# Sequence changes in a minibinder against ferrous iron transport protein A

## Target and binding site

The target was ferrous iron transport protein A from Eubacteriales, a small protein associated with bacterial iron uptake. The binder was designed against a site where an exposed strand of the target runs beside a helix.

Target sequence: MLKLNECAIGGRYVVDSVQVDEGITRRLEALGVNEGTPVNILNKKGSGSVIIKVRGTRLALGKRLSDGITVREEHGV

Starting binder, 74 residues: GFPLNASYDKEEGLFYVEYSPGIPVIFTKKQAEELLEVAKTGKASYPLTPAEKAILKMYGEDAEEFFRRLLELQ

Here is the predicted structure of the unmutated complex.
């Protein structure tokens, strides 16, 4: 399992867990960020922010959030 | 009015809309224009993404004003 900020730009992953504050978890779920959701990594910023595309919309997730989300490669490895 | 919690990045040509602290949703100009039309008419001619729905719901009756002001940031 990888943290979101460890993923490769251009890679496609699946959300494995969201381990952040409960209020933030619910907000991420409303945006479509749930266990099992496919995500594409579009970019990474020097601040640790990760730009992802999930369910057709781009999000920017700061370092604390991207450290708290784990993913797996879509096809196993 | 209400505070506009959003910005425009001229280099990328993208709008950053704060949904929750530290979670900006990013829209293209085309998406912002489409969402303005949805806010004005109350009707979407295409399937809205979860994030698009969430932003529209967050602003409710203020959504038209929000997207109009958002597009003015360009």
């Amino acid at each position: 399992m990888l943290k979101l900020n460890e993923c490769a730009i251009g890679g496609r992953y699946v959300v494995d867990s969201v381990q952040v504050d409960e209020g933030i978890t619910r907000r991420l779920e409303a945006l479509g960020v749930n266990e099992g959701t496919p995500v594409n990594i579009l970019n990474k910023k020097g601040s640790g922010s990760v730009i992802i595309k999930v369910r057709g919309t781009r999000l920017a997730l700061g370092k604390r959030l991207s450290d708290g989300i784990t993913v797996r490669e879509e096809h196993g490895v | 009015g209400f505070p506009l919690n959003a910005s425009y990045d001229k280099e990328e040509g993208l709008f950053y809309v704060e949904y929750s602290p530290g979670i900006p949703v990013i829209f293209t100009k085309k998406q912002a224009e489409e969402l303005l039309e949805v806010a004005k008419t109350g009707k979407a001619s295409y399937p809205l993404t979860p994030a698009e729905k969430a932003i529209l719901k967050m602003y409710g009756e203020d959504a038209e004003e929000f997207f109009r002001r958002l597009l003015e940031l360009q």

The site included target strand residues T57 to L61, the preceding loop at R55 and G56, and a helical face bearing R27, L28 and L31. Strand 3 of the binder paired with the target strand, its strand 2 lay against the helix, and its residues T49 to A51 sat by the loop.

All structures and mutational effects were computed by modelling the complex, and none was measured. Each mutant was built on and compared with the baseline, the best design up to that point. All mutations were in the binder.

## The flanks of the paired strands

Once E12→P + I23→Y was introduced, the predicted interaction with the target was severely undermined. Binder E12 had formed a salt bridge with target K45, and binder I23 had packed against target L28 and L65. The mutant could not be placed on the target with confidence, so its contacts were unknown. Proline cannot form the salt bridge, and tyrosine may have been too large for the space between the leucines, but the two effects were not separated. The starting design remained the baseline.

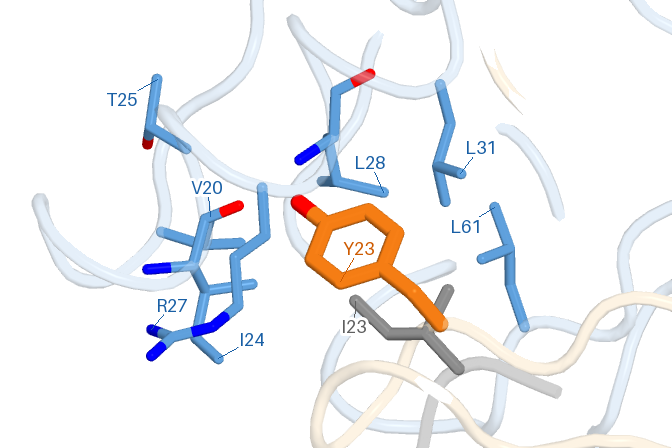
I23→Y, with the mutant laid onto the earlier design's pose near target L28, L31 and L61; the old side chain is gray, the new one orange and target residues blue. The close-ups each come from a single predicted structure, whose polar contacts are dashed; the text goes by what most predictions agree on, which may be fewer bonds.

The binder with Q31→N was a weaker predicted hit than the baseline and was dropped. Q31, in binder helix 1, had only grazed target G56 and T57, and asparagine made no stable contact. Its amide sits on a chain one carbon shorter, so it may simply have lacked the reach.

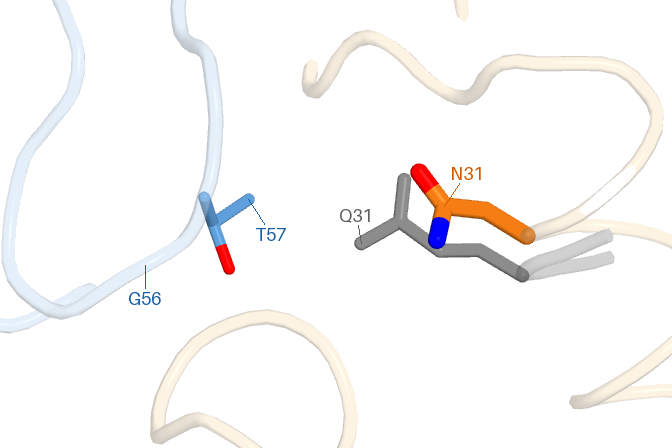
Q31→N beside target G56 and T57.

Applied to this binder, T49→E was predicted to be highly detrimental to binding and was rejected. The binder's loop threonine had packed against target R55 and G56 and hydrogen-bonded to target T57. Glutamate kept the packing but lost the hydrogen bond, and it formed no salt bridge with R55. The position appeared to need a short, well-placed hydroxyl more than a complementary charge.

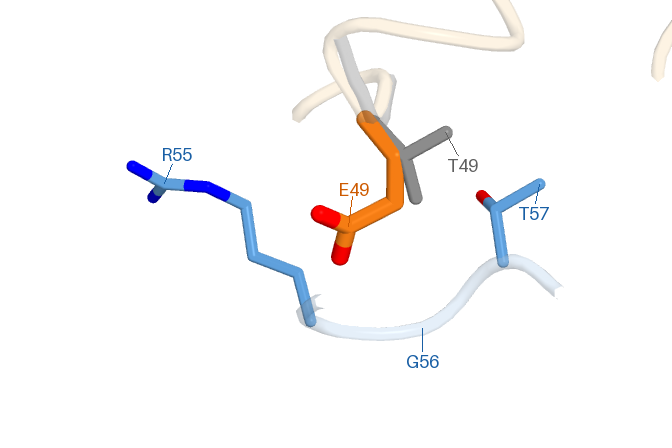
T49→E beside target R55, G56 and T57.

With F2→P + E18→P applied, predicted binding was enhanced, and this mutant became the baseline. Neither position, one in the binder's N-terminal loop and the other in strand 2, contacted the target consistently before or after. Elsewhere, binder I23 gained packing on target L61, binder F27 on target T57, and binder Q31 hydrogen-bonded to the backbone of target G56. Proline restricts the backbone and may have settled the binder into a better fit, although neither mutation could be credited alone.

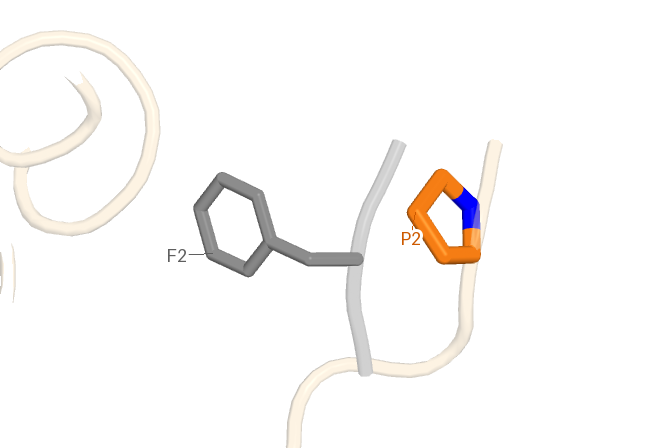
F2→P, with the earlier binder laid onto the mutant's pose and no target residue near enough to be drawn.

## The T57 patch and the strand edge

Once A51→S was made, the modelled interaction was undermined, and the mutation was not retained. Alanine in binder helix 2 had packed against target T57. Serine kept that contact and added backbone and side-chain hydrogen bonds to T57, while binder Q31 lost its bond to target G56. The added bonds brought no net benefit, possibly because a hydroxyl must give up water to form them.

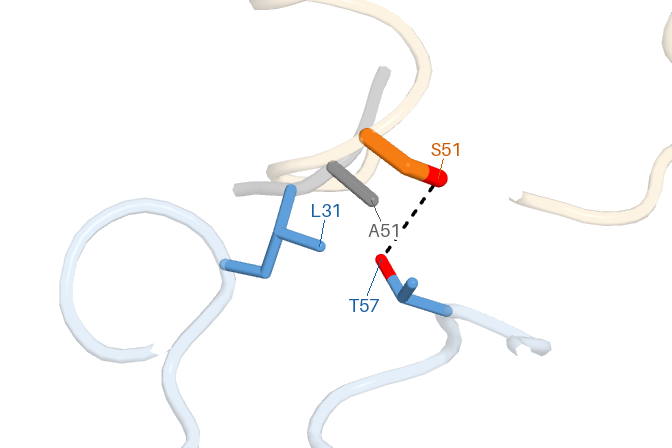
A51→S near target L31 and T57.

The binder with P21→F + T28→Y was predicted to be a weaker hit, leaving the baseline unchanged. Binder P21 had lightly touched target I24 and L65, whereas phenylalanine packed on target G23, I24 and R27. Tyrosine turned the glancing contact of binder T28 with target R58 into packing. Binder Y19 and I23 gained contacts with target A30 and L31, respectively, but I23 left target L61, binder P50 left L31, and the bond from binder Q31 to target G56 disappeared. One or both rings may have shifted the binder at the expense of its existing fit.

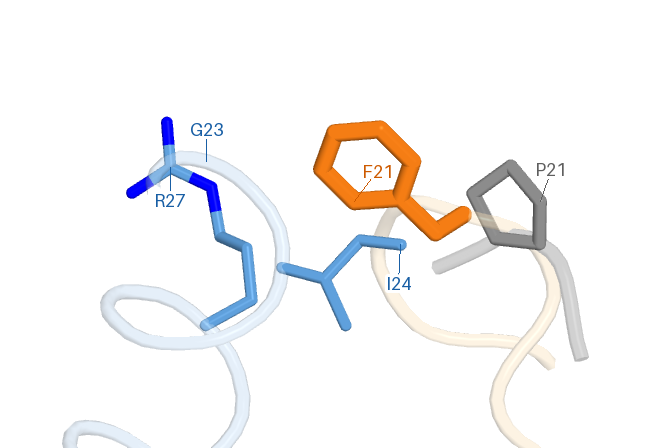
P21→F beside target G23, I24 and R27.

P24→E was predicted to be beneficial for binding and was carried forward in the new baseline. In binder strand 3, proline had packed on target A60 and formed a backbone-to-backbone hydrogen bond with it. Glutamate kept only the hydrogen bond. Binder F27 also lost its packing on target T57, and binder Q31 its bond to target G56, so the contacts did not explain the gain. Proline lacks a backbone NH and is poorly suited to regular strands, so its removal may have mattered more than the new charge.

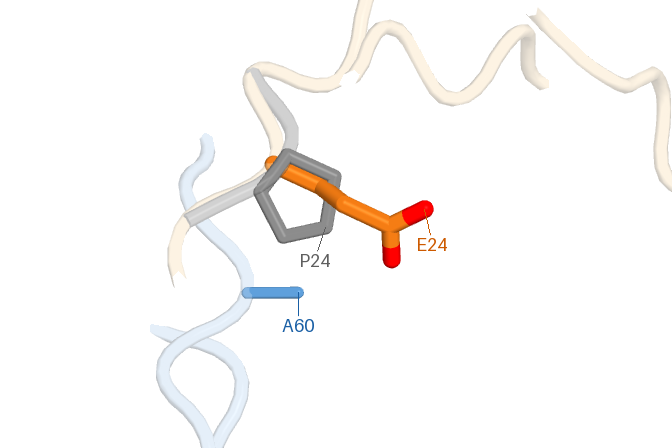
P24→E beside target A60.

## The hairpin and its surroundings

With G22→D + E24→Y applied, binding was presumably maintained, and the baseline stood. Both positions kept their backbone hydrogen bonds, binder residue 22 with target G62 and binder residue 24 with target A60. Aspartate, in the loop joining strands 2 and 3, also packed on target L65. Binder I23 replaced V25 against target L31, and binder Q31 regained its bond to target G56, while binder Y19 and S20 lost their hydrogen bonds to target R27. The backbone pairing evidently tolerated very different side chains.

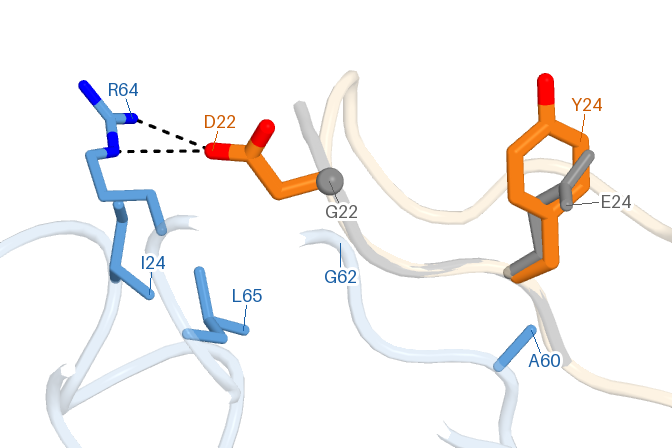
G22→D + E24→Y near target A60, G62 and L65.

Once Y19→D + G22→Y was introduced, the predicted interaction stayed at the level of the baseline, which was kept. Binder Y19 had packed on target R27 and L31 and made a backbone hydrogen bond to R27. Aspartate formed a salt bridge with R27 instead and still touched L31. Tyrosine at binder position 22 retained the bond to target G62 and added packing on target I24, R64 and L65. Binder S20 lost contact with R27, and the changes at binder I23, V25 and Q31 seen in the previous mutant recurred. Gains and losses may have cancelled.

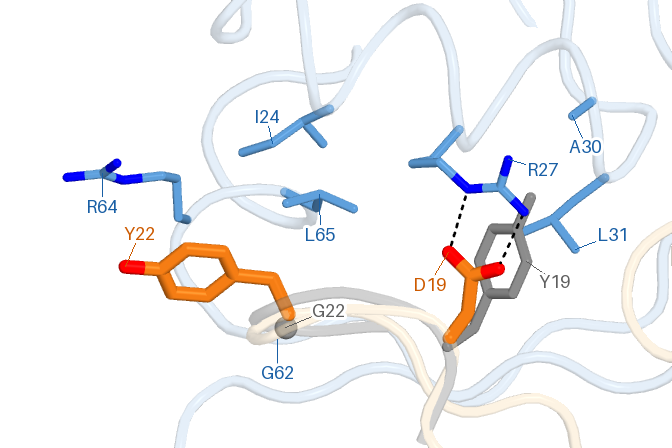
Y19→D + G22→Y near target I24, R27, L31, R64 and L65.

The binder with Y19→D + V25→F was a weaker hit in the prediction and was discarded. Aspartate again formed a salt bridge with target R27, and binder S20 again lost that arginine, but this time aspartate did not touch target L31. Binder V25 had packed against both L31 and target L59, whereas phenylalanine touched only L31. A poor fit of the ring between these leucines was plausible, although the tyrosine at position 22 might have been masking a cost of Y19→D in the previous mutant.

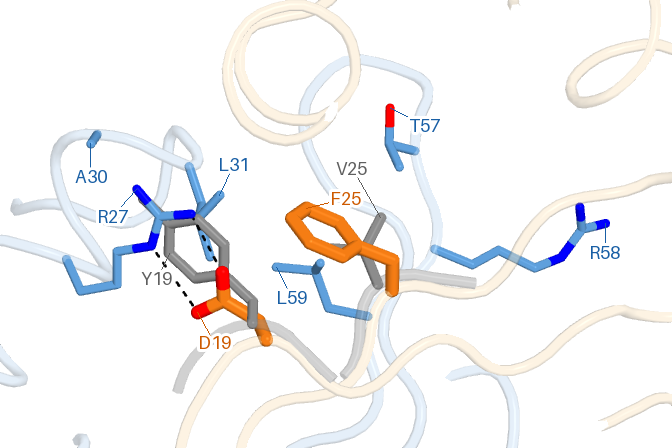
Y19→D + V25→F near target R27, L31 and L59.

Applied to the baseline, E24→R + A51→E was predicted to be strongly detrimental and was rejected. Arginine preserved the backbone bond with target A60, and glutamate added a hydrogen bond to the packing that alanine had made on target T57. Binder Y16 reached A60, but binder T49 lost its packing on target G56, binder V25 lost target L31, and binder S20 lost its bond to target R27. Glutamate may have crowded the T57 patch, or arginine may have been unfavorable on a site already rich in positive charge. The pair did not distinguish these explanations.

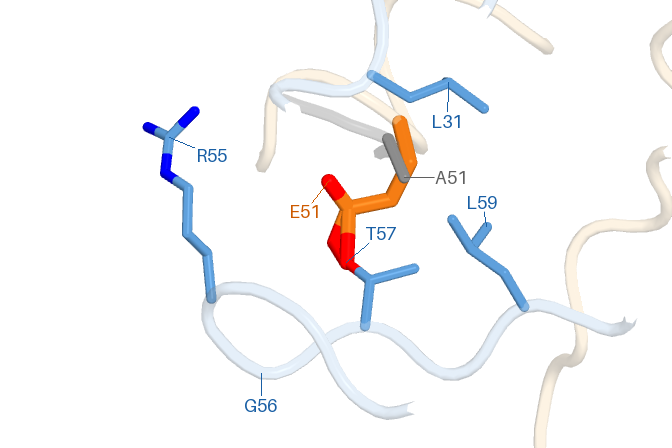
A51→E near target R55, G56, T57 and L59.

With G22→N applied, predicted binding was maintained, and the baseline did not change. Asparagine kept glycine's backbone bond with target G62 and added packing on G62 and target L65. Binder Y19 and S20 lost their hydrogen bonds to target R27, and binder V25 lost target L31. Like aspartate and tyrosine, asparagine fitted in this loop without an evident net benefit.

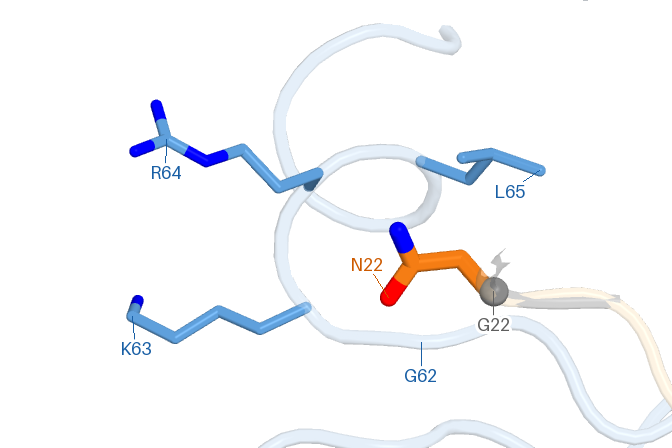
G22→N beside target G62, K63, R64 and L65.

## Side chains along strands 2 and 3

Once E24→S + A51→S was made, the modelled interaction was preserved, and the baseline was retained. Serine at binder position 24 kept the backbone bond with target A60, again suggesting that glutamate was not essential. Serine at binder position 51 packed on target T57 as alanine had, without the hydrogen bonds it had formed earlier. Binder Y16 gained packing on A60, and binder S20 lost its bond to target R27. The earlier predicted cost of A51→S thus either depended on context or was offset by E24→S.

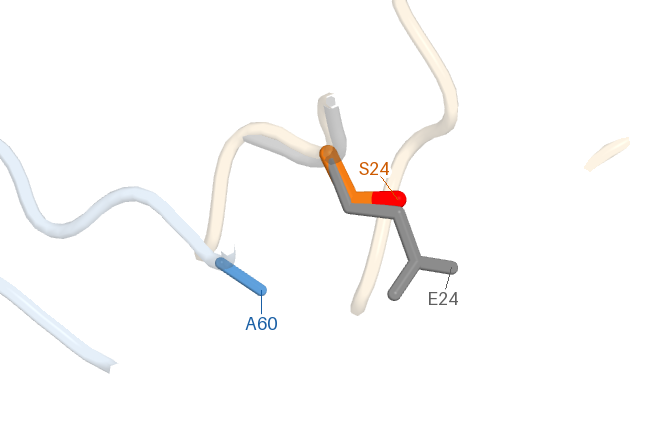
E24→S beside target A60.

The binder with S20→T was a comparable predicted hit and did not replace the baseline. Threonine still packed on target R27 but lacked serine's hydrogen bond to it, and binder V25 lost target L31. Both contacts had also been absent from other neutral mutants and appeared dispensable.

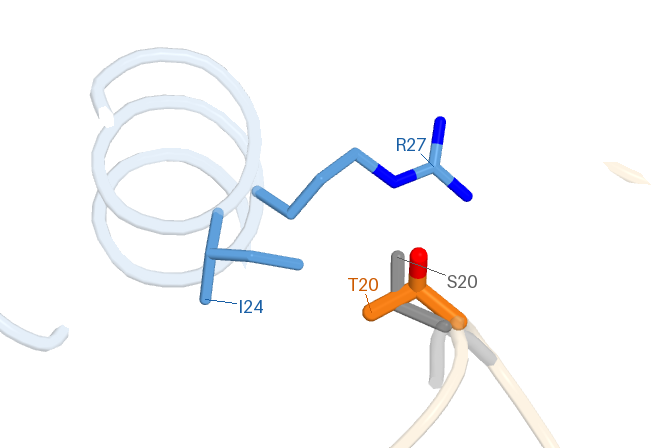
S20→T beside target I24 and R27.

Y19→L was predicted to be detrimental to binding and was not kept. Leucine still packed on target R27 and L31, but the backbone hydrogen bond to R27 was gone. Binder V25 lost both L31 and target L59, and binder T49 lost target G56. A new salt bridge between binder D9 and target K45, and packing of binder Y16 on target A60, did not compensate. Leucine offered neither tyrosine's broad ring nor aspartate's charge to R27, which may have let the binder shift. Notably, the V25→F mutant had also lost L59.

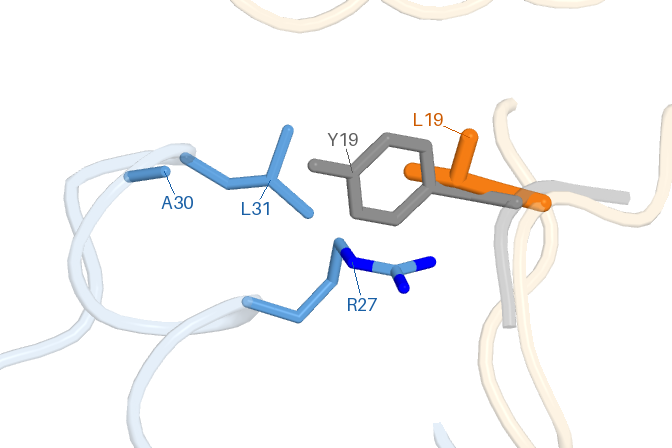
Y19→L beside target R27, A30 and L31.

With I26→M applied, binding was presumably maintained, and the baseline was again kept. Methionine reproduced isoleucine's packing on target I51, R58, L59 and A60 and its backbone bond with R58, while binder L14 gained packing on R58. A flexible hydrophobic chain of similar size apparently filled this space equally well.

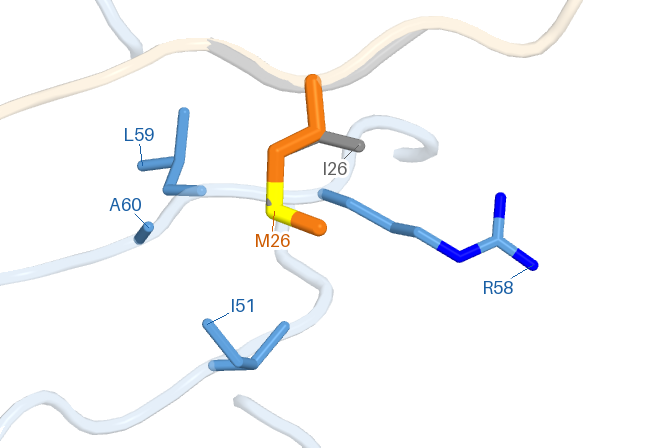
I26→M against target I51, R58, L59 and A60.

## The resulting design

The best design carried F2→P + E18→P + P24→E. Its interface was modelled with confidence, and it was predicted to bind far better than the starting binder.

Final binder: GPPLNASYDKEEGLFYVPYSPGIEVIFTKKQAEELLEVAKTGKASYPLTPAEKAILKMYGEDAEEFFRRLLELQ

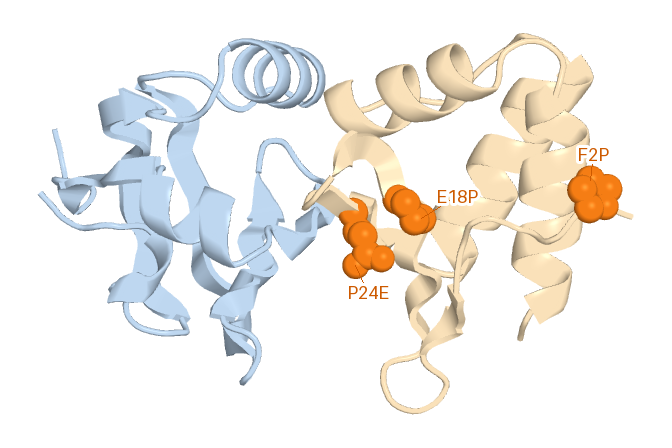
The whole final complex, with the target in pale blue, the binder in pale orange and side chains that differ from the start as orange spheres.

## What the target wants from a binder

The predictions favored backbone pairing of binder residues 22, 24 and 26 with target G62, A60 and R58, supported by aliphatic packing. Binder I23 met target L28, L61 and L65, binder V25 met target L31 and L59, and isoleucine or methionine suited binder position 26. Position 22 tolerated varied side chains. Glutamate was preferred to proline at position 24, and serine and tyrosine were tolerated there in double mutants. Away from the contact surface, the prolines at binder positions 2 and 18 were favored as a pair.

On the flanks, the predictions favored tyrosine at binder position 19 against target R27 and L31, with serine or threonine at 20. The region around target T57 was best served by the hydroxyl of binder T49, the packing of P50 and a small residue, preferably alanine, at 51.

The predictions argued against glutamate at binder position 49, leucine at 19 and asparagine at 31. Aromatic residues at 21, 23, 25 or 28, proline at 12, arginine at 24 and glutamate at 51 also warranted caution, although each appeared only in a double mutant. Additional contacts were no reliable sign of stronger predicted binding, and the gains came from mutants in which proline was added or removed.